Reshaping a minibinder for a WD40 repeat protein

The target is a WD40 repeat domain-containing protein from an unclassified Endozoicomonas, or possibly one domain of it: MLIASQDGSVKIYGQTSKGSWEKKVTIYHKCGIQSATFSPDDRHVVTASLDGTSKIIGQRTDGSWLEKGSISHDDAVFSATFSADGSHVVTASKYGTVKITELQSSDSLFAVTE

The starting design is a minibinder of 76 residues: QRLRESVFMFRFKDKNLKKKDAKMSLSMVDEDGRLYVYLLVNGKPVIEFSLSGNKFEAKALAPGFEVKPPPSYSVQ

The two are predicted to dock like this:
């Protein structure tokens, strides 16, 4: 369960065995949240914020959640989605920049623009 | 910082596409092991991105759009 707020917060909840919801983490952006979605396996969350960033939050093996990184655009991010297998995130800004980011279990950064 | 990122930039070629009120969205379709991502402007698909294995491709579906990936460099 995700709750995105006008204050720029995204709250991630996990369901307990009793069916109630337990807050796992709160992630903050500087401006409002346009969207927040789970990956297909529910192990990652991607956000799209009016502050021009998308954040990737991943679930650790112990069930806790940690921000793994962020994707920056030159303007508000209007969409952020996972591929069907969860290996990629596609983010798009209002003025036509699209980034495709691979996050399949690797922590290597792709430094292509030198 | 734990992200591996392939950056593709596209430009609106222009004129009609700088409208302030244009609505933009993304739609994704998985088909036969290929990921297709469509950029929609006012509900119309204008650019198609696709991923097959390690290969990223992008093409304009409507006039007025131009796709400029950073070098024709495969994702490693």
């Amino acid at each position: 369960m995700l709750i995105a707020s006008q204050d720029g917060s995204v709250k991630i909840y996990g369901q307990t065995s009793k069916g109630s919801w337990e807050k796992k983490v709160t992630i903050y952006h500087k401006c409002g949240i346009q969207s927040a979605t789970f990956s297909p396996d529910d192990r990652h969350v991607v956000t799209a914020s009016l502050d021009g960033t998308s954040k990737i939050i991943g679930q650790r093996t112990d069930g806790s959640w940690l921000e793994k990184g962020s994707i920056s655009h030159d303007d508000a991010v209007f969409s952020a989605t996972f591929s069907a297998d969860g290996s990629h995130v596609v983010t798009a800004s209002k003025y036509g920049t699209v980034k495709i980011t691979e996050l399949q279990s690797s922590d290597s950064l792709f430094a292509v623009t030198e | 910082q734990r992200l591996r990122e392939s950056v593709f930039m596209f430009r609106f070629k222009d004129k009609n596409l700088k409208k302030k009120d244009a609505k933009m969205s993304l739609s994704m379709v998985d088909e036969d092991g290929r990921l297709y991502v469509y950029l929609l402007v006012n509900g119309k698909p204008v650019i198609e991105f696709s991923l097959s294995g390690n290969k990223f491709e992008a093409k304009a579906l409507a006039p007025g759009f131009e796709v400029k990936p950073p070098p024709s460099y495969s994702v490693q």

The site lies mostly on the target's β-strands. Between G96 and L103, hydrophobic residues such as V98 and I100 mix with the polar T97, K99, T101 and E102. The site also takes in F78, V90, the segment from L66 to I71, and a loop carrying A84 and D85. All structures and binding effects described here come from computation, not measurement. The starting design, which cannot be placed on the target with confidence, serves as the current lead until a mutant improves on it.

Should the binder carry E5Q, F56I and Y73H, its predicted affinity holds steady. Q5, on the binder's first strand, hydrogen-bonds to and rests against target T101. Binder I56 only grazes target I100, and H73 finds no lasting partner. There is no reliable starting pose with which to compare these contacts, and the mutations are not kept.

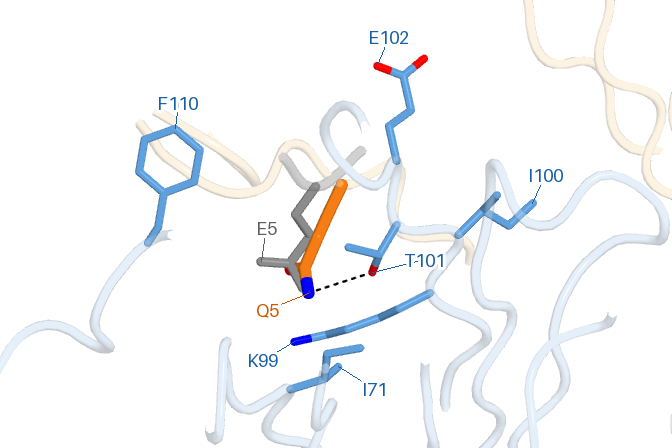
E5Q, with the old side chain in gray, the new one in orange, and target residues including K99, T101 and E102 in blue. Throughout, dashed lines are the polar contacts of just the one model drawn; the text counts only contacts that most of the models share.

As long as F8Y, D30Q and Y73L are included, the binder is expected to outbind the current lead. Y8 pairs its backbone with that of target V98, as neighboring strands do in a sheet. Q30, on the second strand, lies against target A84 and hydrogen-bonds to the backbone of D85, while binder L73 makes no steady contact. Removing a negative charge near an aspartate plausibly helps, although the mutations are not tested separately. This mutant becomes the current lead.

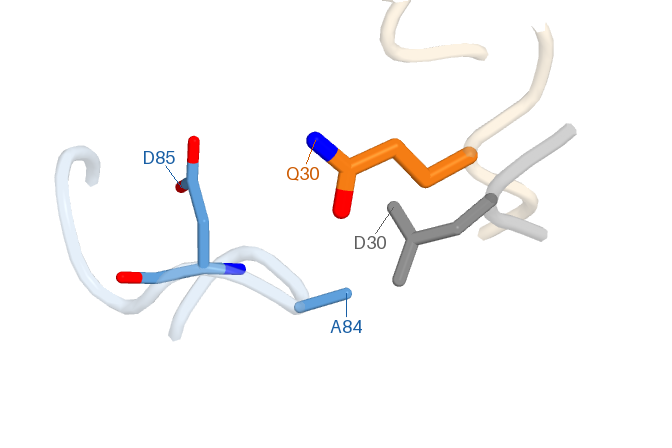
D30Q beside target A84 and D85.

In the presence of V7I and M9T, modelled binding appears unaffected. On the first strand, I7 meets target K99 as valine did, while T9 gives up methionine's packing against target T97 and just brushes G96. Binder E5 shifts its packing from target T101 to K99. Neither mutation is carried forward.

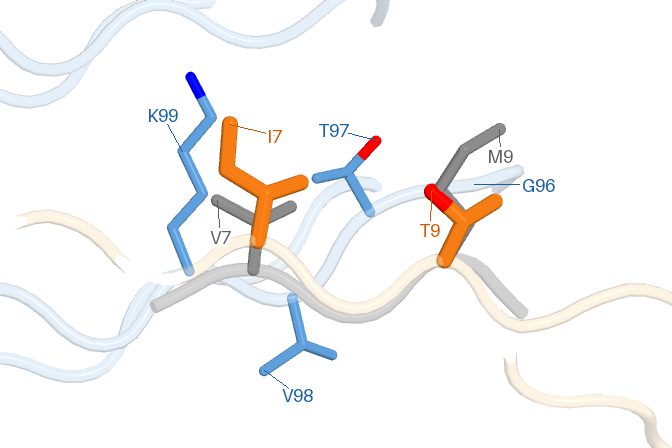
V7I and M9T alongside target G96, T97, V98 and K99.

Applying E5M, M9T and S50T yields a binder predicted to be tighter. E5 had a salt bridge with target K99 and leaned on T101; M5 instead lies against target G69, T101 and L103. T9 now touches both target T97 and K99, and position 50 still has no steady contact. Binder R4 and S6 gain backbone hydrogen bonds to target Q104 and E102, and L3 settles against target K68. A flexible, nonpolar side chain at position 5 may help seat this longer stretch of strand, though its effect is not isolated. All three mutations enter the current lead.

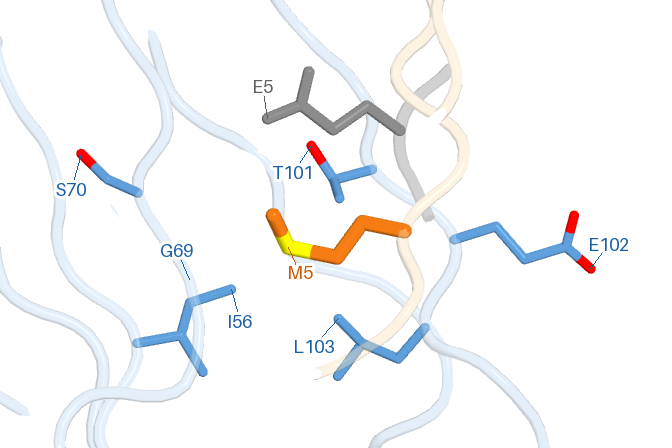
E5M near target G69, T101 and L103, with the old binder laid onto the new pose.

The V37F mutant shows reduced binding in the prediction. Valine, on the third strand, sits against target V90, and phenylalanine keeps that contact while also reaching I100. The added contact does not explain the loss, but the ring may be too bulky for this space. V37 stays.

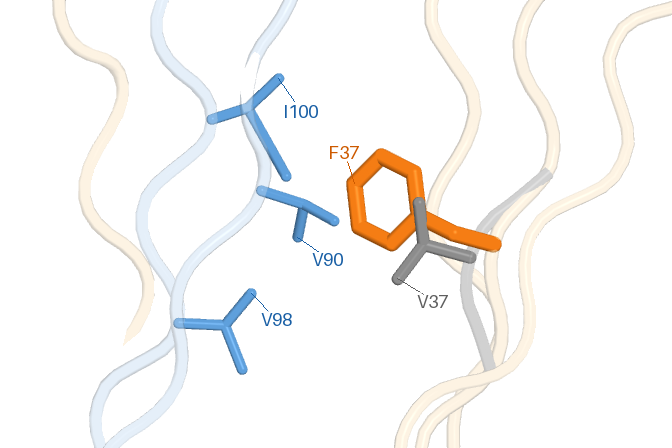
V37F with target V90, V98 and I100.

Should the binder carry T9V and L51I, its computed affinity falls. V9, which lacks threonine's hydroxyl, keeps target K99 but loses T97. On the fourth strand, L51 lay against target H88, whereas I51 meets target I100. Both mutations preserve size yet change contacts, and either could be responsible. Both are dropped.

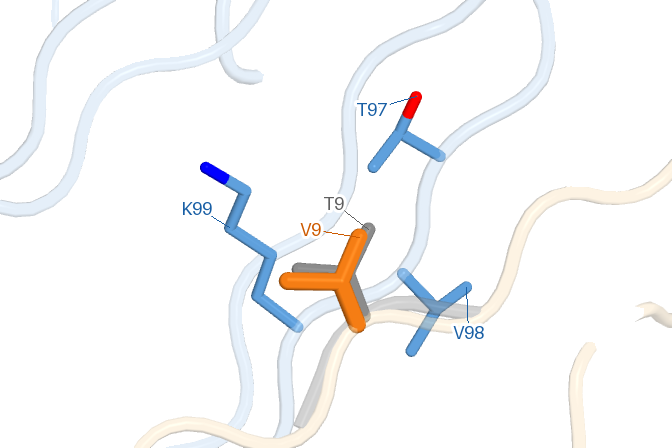
T9V beside target T97, V98 and K99.

With Q1R and F12D included, the binder is expected to underperform the current lead. F12 paired with the backbone of target G96 and covered G96, T97 and V98, but the small, charged D12 holds none of them. At the binder's tip, R1 trades glancing contacts with target L66 and K68 for Q104, F110 and A111. The pose shifts, so that binder R4, S6 and Y8 pair with target E102, I100 and V98, a slip of two residues. F12 may therefore help fix the strand's register, although R1 could also pull it along. The lead is unchanged.

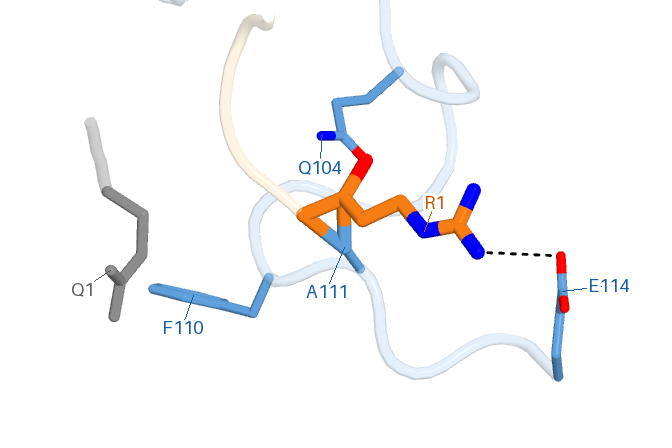
Q1R near target Q104, F110 and A111, with the old binder laid onto the new pose.

In the presence of L3T, F12Y and V37M, predicted binding appears diminished. L3, in the binder's opening loop, nestled against target I56, K68 and L103 and paired with the K68 backbone; T3 touches only target V112. Y12 keeps most of phenylalanine's contacts and adds a hydrogen bond to the backbone of target S93, while M37 reaches target I100 as well as V90. Binder R11 also loses its salt bridge to target D74. The missing leucine is a likely cost, as is enlarging position 37 again, and the mutant is set aside.

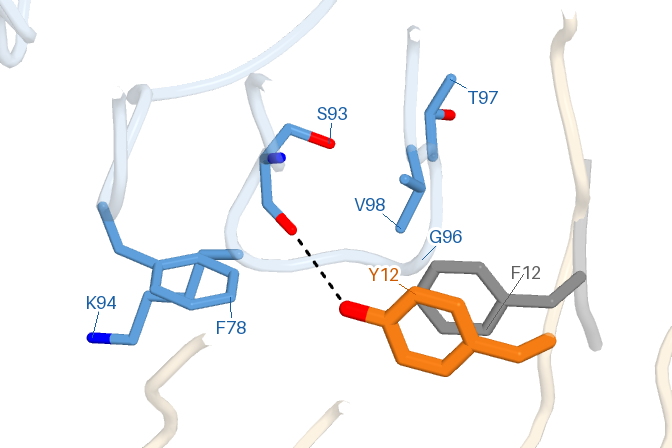
F12Y among target S93, G96, T97 and V98.

M28N yields a looser binder in the model. Methionine, on the second strand, spread across target T81, F82, S83 and V90. Asparagine turns instead to target A84 and D85, hydrogen-bonding to their backbone, and the pose shifts, drawing binder M24 away from target F78 and K94. The new hydrogen bonds apparently do not repay the lost nonpolar packing, so the lead keeps M28.

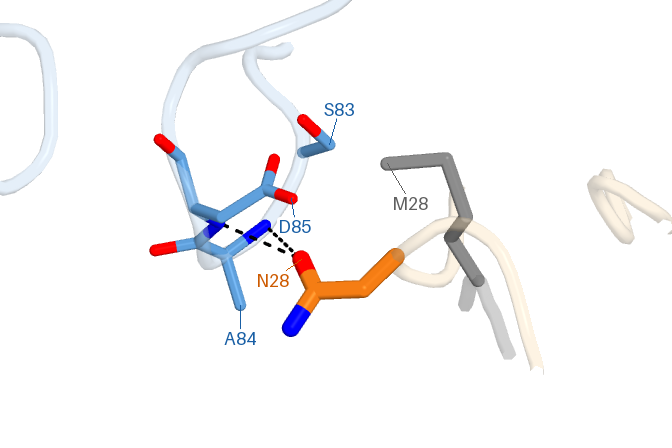
M28N by target S83, A84 and D85, with the old binder laid onto the new pose.

The mutant with S25I and Q30L shows reduced predicted binding. Position 25 only skims target F78 with either side chain. Q30 hydrogen-bonded to target D85 and to the backbone of A84 and D85, whereas leucine, with no polar group, merely rests against D85. Losing those bonds is the likelier cause, and neither mutation is kept.

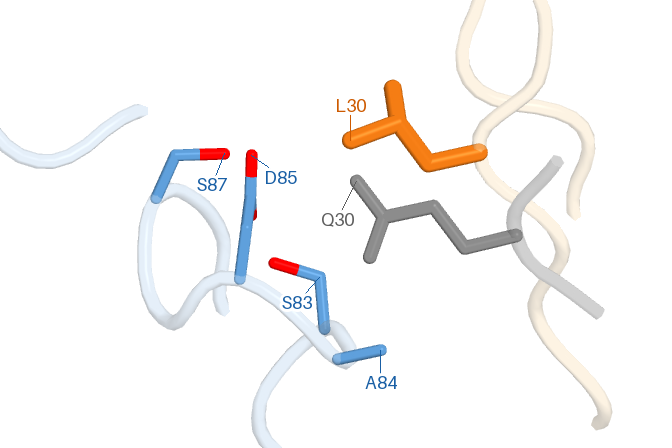
Q30L with target S83, A84, D85 and S87.

Should the binder carry S6R, its predicted affinity rises. Serine offered only a backbone hydrogen bond with target E102. Arginine preserves it, lays its long side chain against target E102 and Q104, and forms a salt bridge with E102. Binder R2 also gains contact with target K68. The gain belongs to this single mutation, probably because it adds a complementary charge without disturbing the strand pairing. S6R joins the current lead.

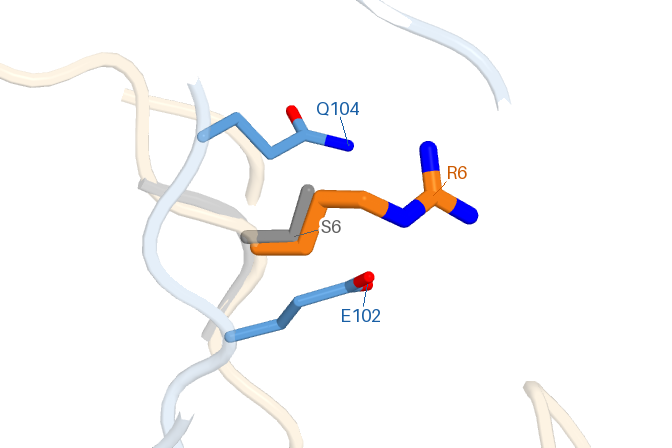
S6R beside target E102 and Q104.

As long as F10W, R11T and M28V are included, the binder is predicted to outbind the current lead. W10, like phenylalanine, pairs with the backbone of target V98 and leans on I100. T11 gives up the salt bridge to target D74, and V28 retains target T81 and V90 while releasing F82 and S83. Binder L26 gains target T91, but the contacts do not clearly explain the improvement. Unlike asparagine, valine does keep position 28 nonpolar. All three mutations are carried forward.

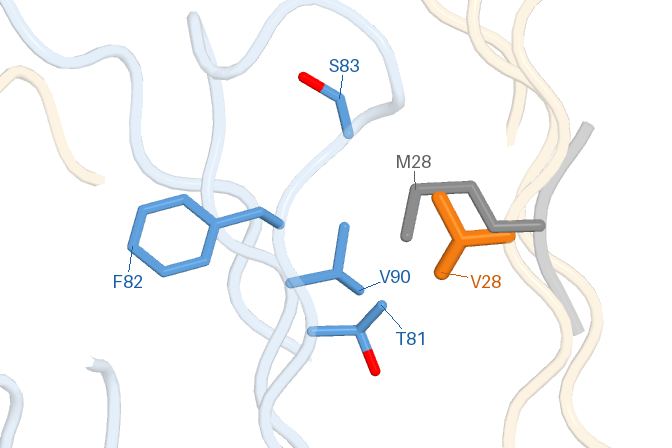
M28V with target T81, F82, S83 and V90.

In the presence of V7I alone, computed binding appears unaffected. Both side chains lie against target K99 and T101, so the extra carbon finds no new partner. The lead keeps V7.

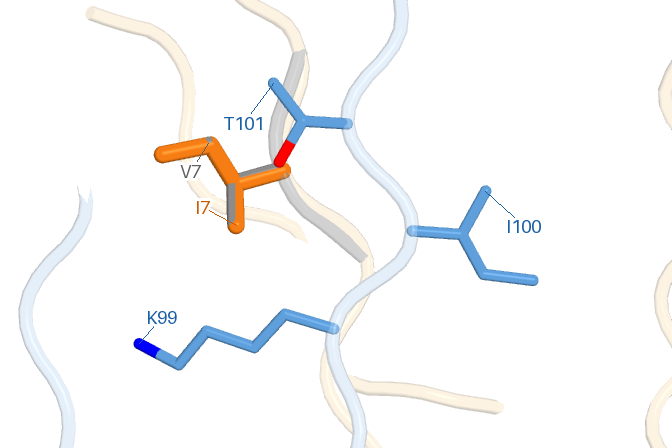
V7I alongside target K99, I100 and T101.

Applying W10T, M24L and L26M yields a binder predicted to be far looser. T10 keeps its backbone bond to target V98 but leaves I100, which binder L51 and F56 now touch. On the second strand, L24 preserves the contacts with target F78 and K94, while M26 keeps target S79 and V90 but loses F78, T91 and A92. Branched leucine may fit that surface better than methionine, although the small, polar T10 could share the blame. The mutant is discarded.

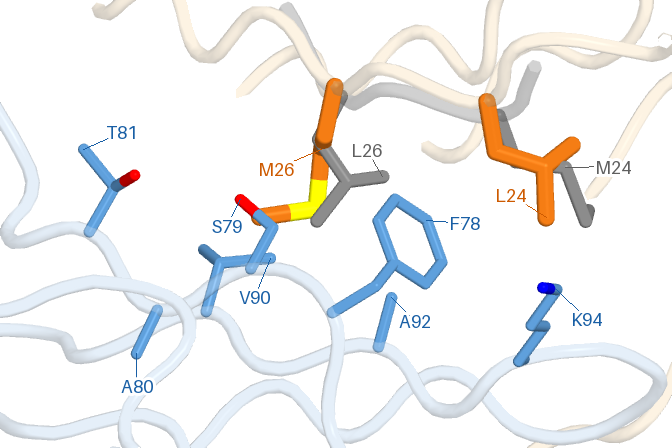
L26M and M24L near target F78, S79, V90, A92 and K94.

The mutant with R6G, M24R and Q30F shows greatly reduced binding in the model. G6 loses both the salt bridge and the backbone bond to target E102, and binder L3 and R4 lose their backbone pairing too, as though glycine's flexibility lets the strand fray. F30 cannot replace glutamine's hydrogen bonds and scarcely reaches target D85. R24 stays on target F78 and bonds to the backbone of K94. Damage in separate regions may account for the size of the drop, and the lead stands.

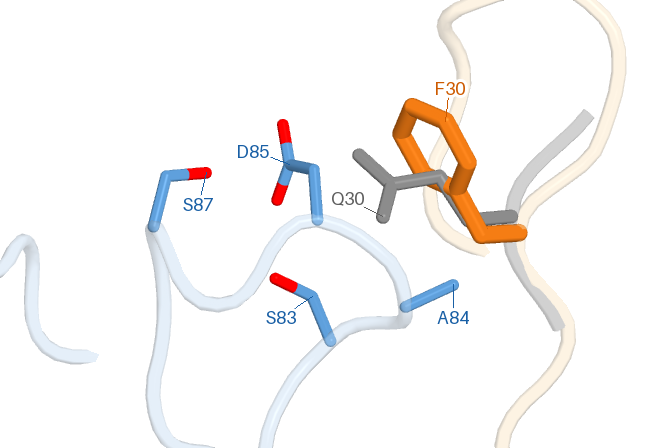
Q30F with target S83, A84, D85 and S87.

Should the binder carry Q1A, L39F and F49Q, its predicted affinity falls steeply. Position 1 remains at the fringe of the interface. On the third strand, F39 presses against target F78 and V98, where leucine only grazed F78. On the fourth, Q49 still touches target V98, but with an amide in place of an aromatic ring. Binder T9 and F12 lose target T97, and L26 loses target T91. Crowding, or a polar group on a hydrophobic surface, could explain the result. None of the mutations is kept.

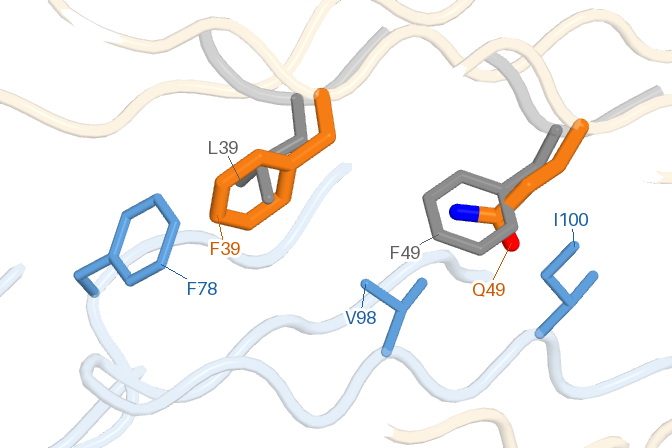
L39F and F49Q by target F78, V98 and I100.

With K15E, M24P and Q30E included, the binder is expected to underperform the current lead. Position 15, in a loop, has no steady contact either way. P24 keeps target F78 but loses K94, and proline generally suits strands poorly. E30 still bonds to the backbone of target A84 and D85, but brings a negative charge close to D85, which probably repels it. The lead is retained.

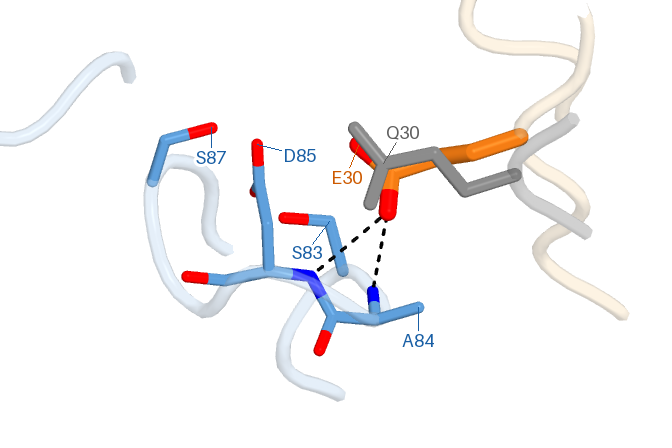
Q30E with target S83, A84, D85 and S87.

In the presence of V7I and W10M, predicted binding appears enhanced. I7 touches target K99 and T101 just as valine did. M10 keeps the backbone bond with target V98 but vacates I100, against which binder L51 and F56 now settle. Since V7I alone made no clear difference to this lead, the gain probably comes from W10M, alone or in concert with it. The same rearrangement accompanied W10T in a far poorer mutant, so these contacts do not guarantee a gain. Both mutations are kept.

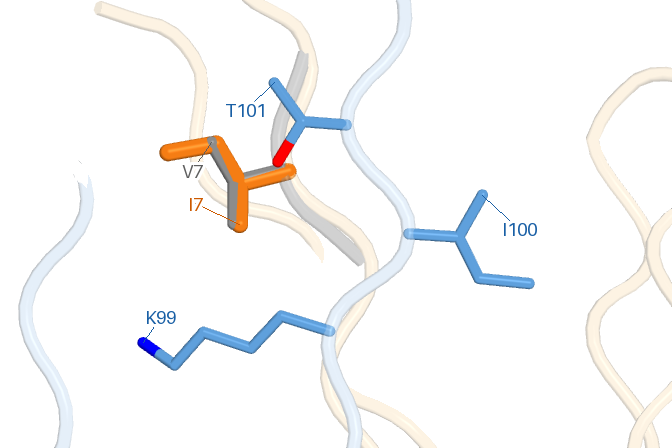
V7I alongside target K99, I100 and T101.

This last mutant is the best design overall, with a confidently modelled interface and far better predicted binding than the starting design: QRLRMRIYTMTFKDKNLKKKDAKMSLSVVQEDGRLYVYLLVNGKPVIEFTLSGNKFEAKALAPGFEVKPPPSLSVQ

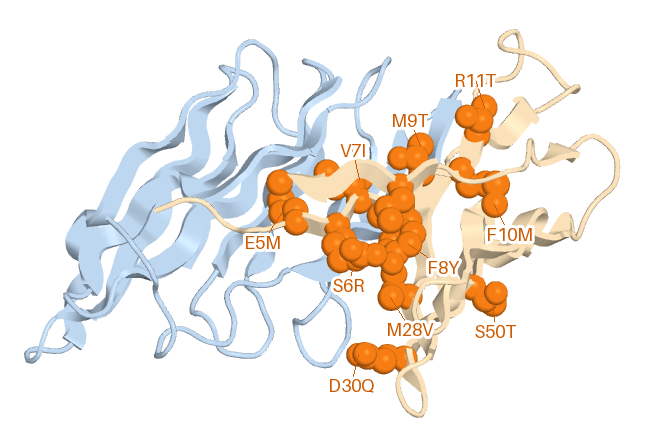
The final complex, with the target in pale blue, the binder in pale orange, and the side chains that differ from the start as orange spheres.

The predictions favor a binder that pairs backbone to backbone along the target from G96 to Q104, here through binder positions 4, 6, 8, 10 and 12. Along this stretch they favor arginine at position 6, opposite target E102. With less certainty, since these positions change only alongside others, they favor leucine at 3 against target I56 and K68, methionine at 5 and 10, and an aromatic ring at 12.

Beyond that strand, they favor a hydrophobic face of well-matched side chains. Binder M24, L26, V28 and V37 cover the surface around target F78 and V90, binder F49 meets target V98, and binder L51 and F56 meet target I100. Position 30 does best with a neutral, hydrogen-bonding glutamine for the target loop at A84 and D85.

The clearest things to avoid are a polar residue such as asparagine at binder position 28 and a bulky ring at 37. The combined mutants also argue against glycine at 6, aspartate at 12, a polar residue at 49, and an acidic or purely hydrophobic one at 30. In these predictions, an added contact is worth little if it disturbs the strand pairing or the nonpolar packing already in place.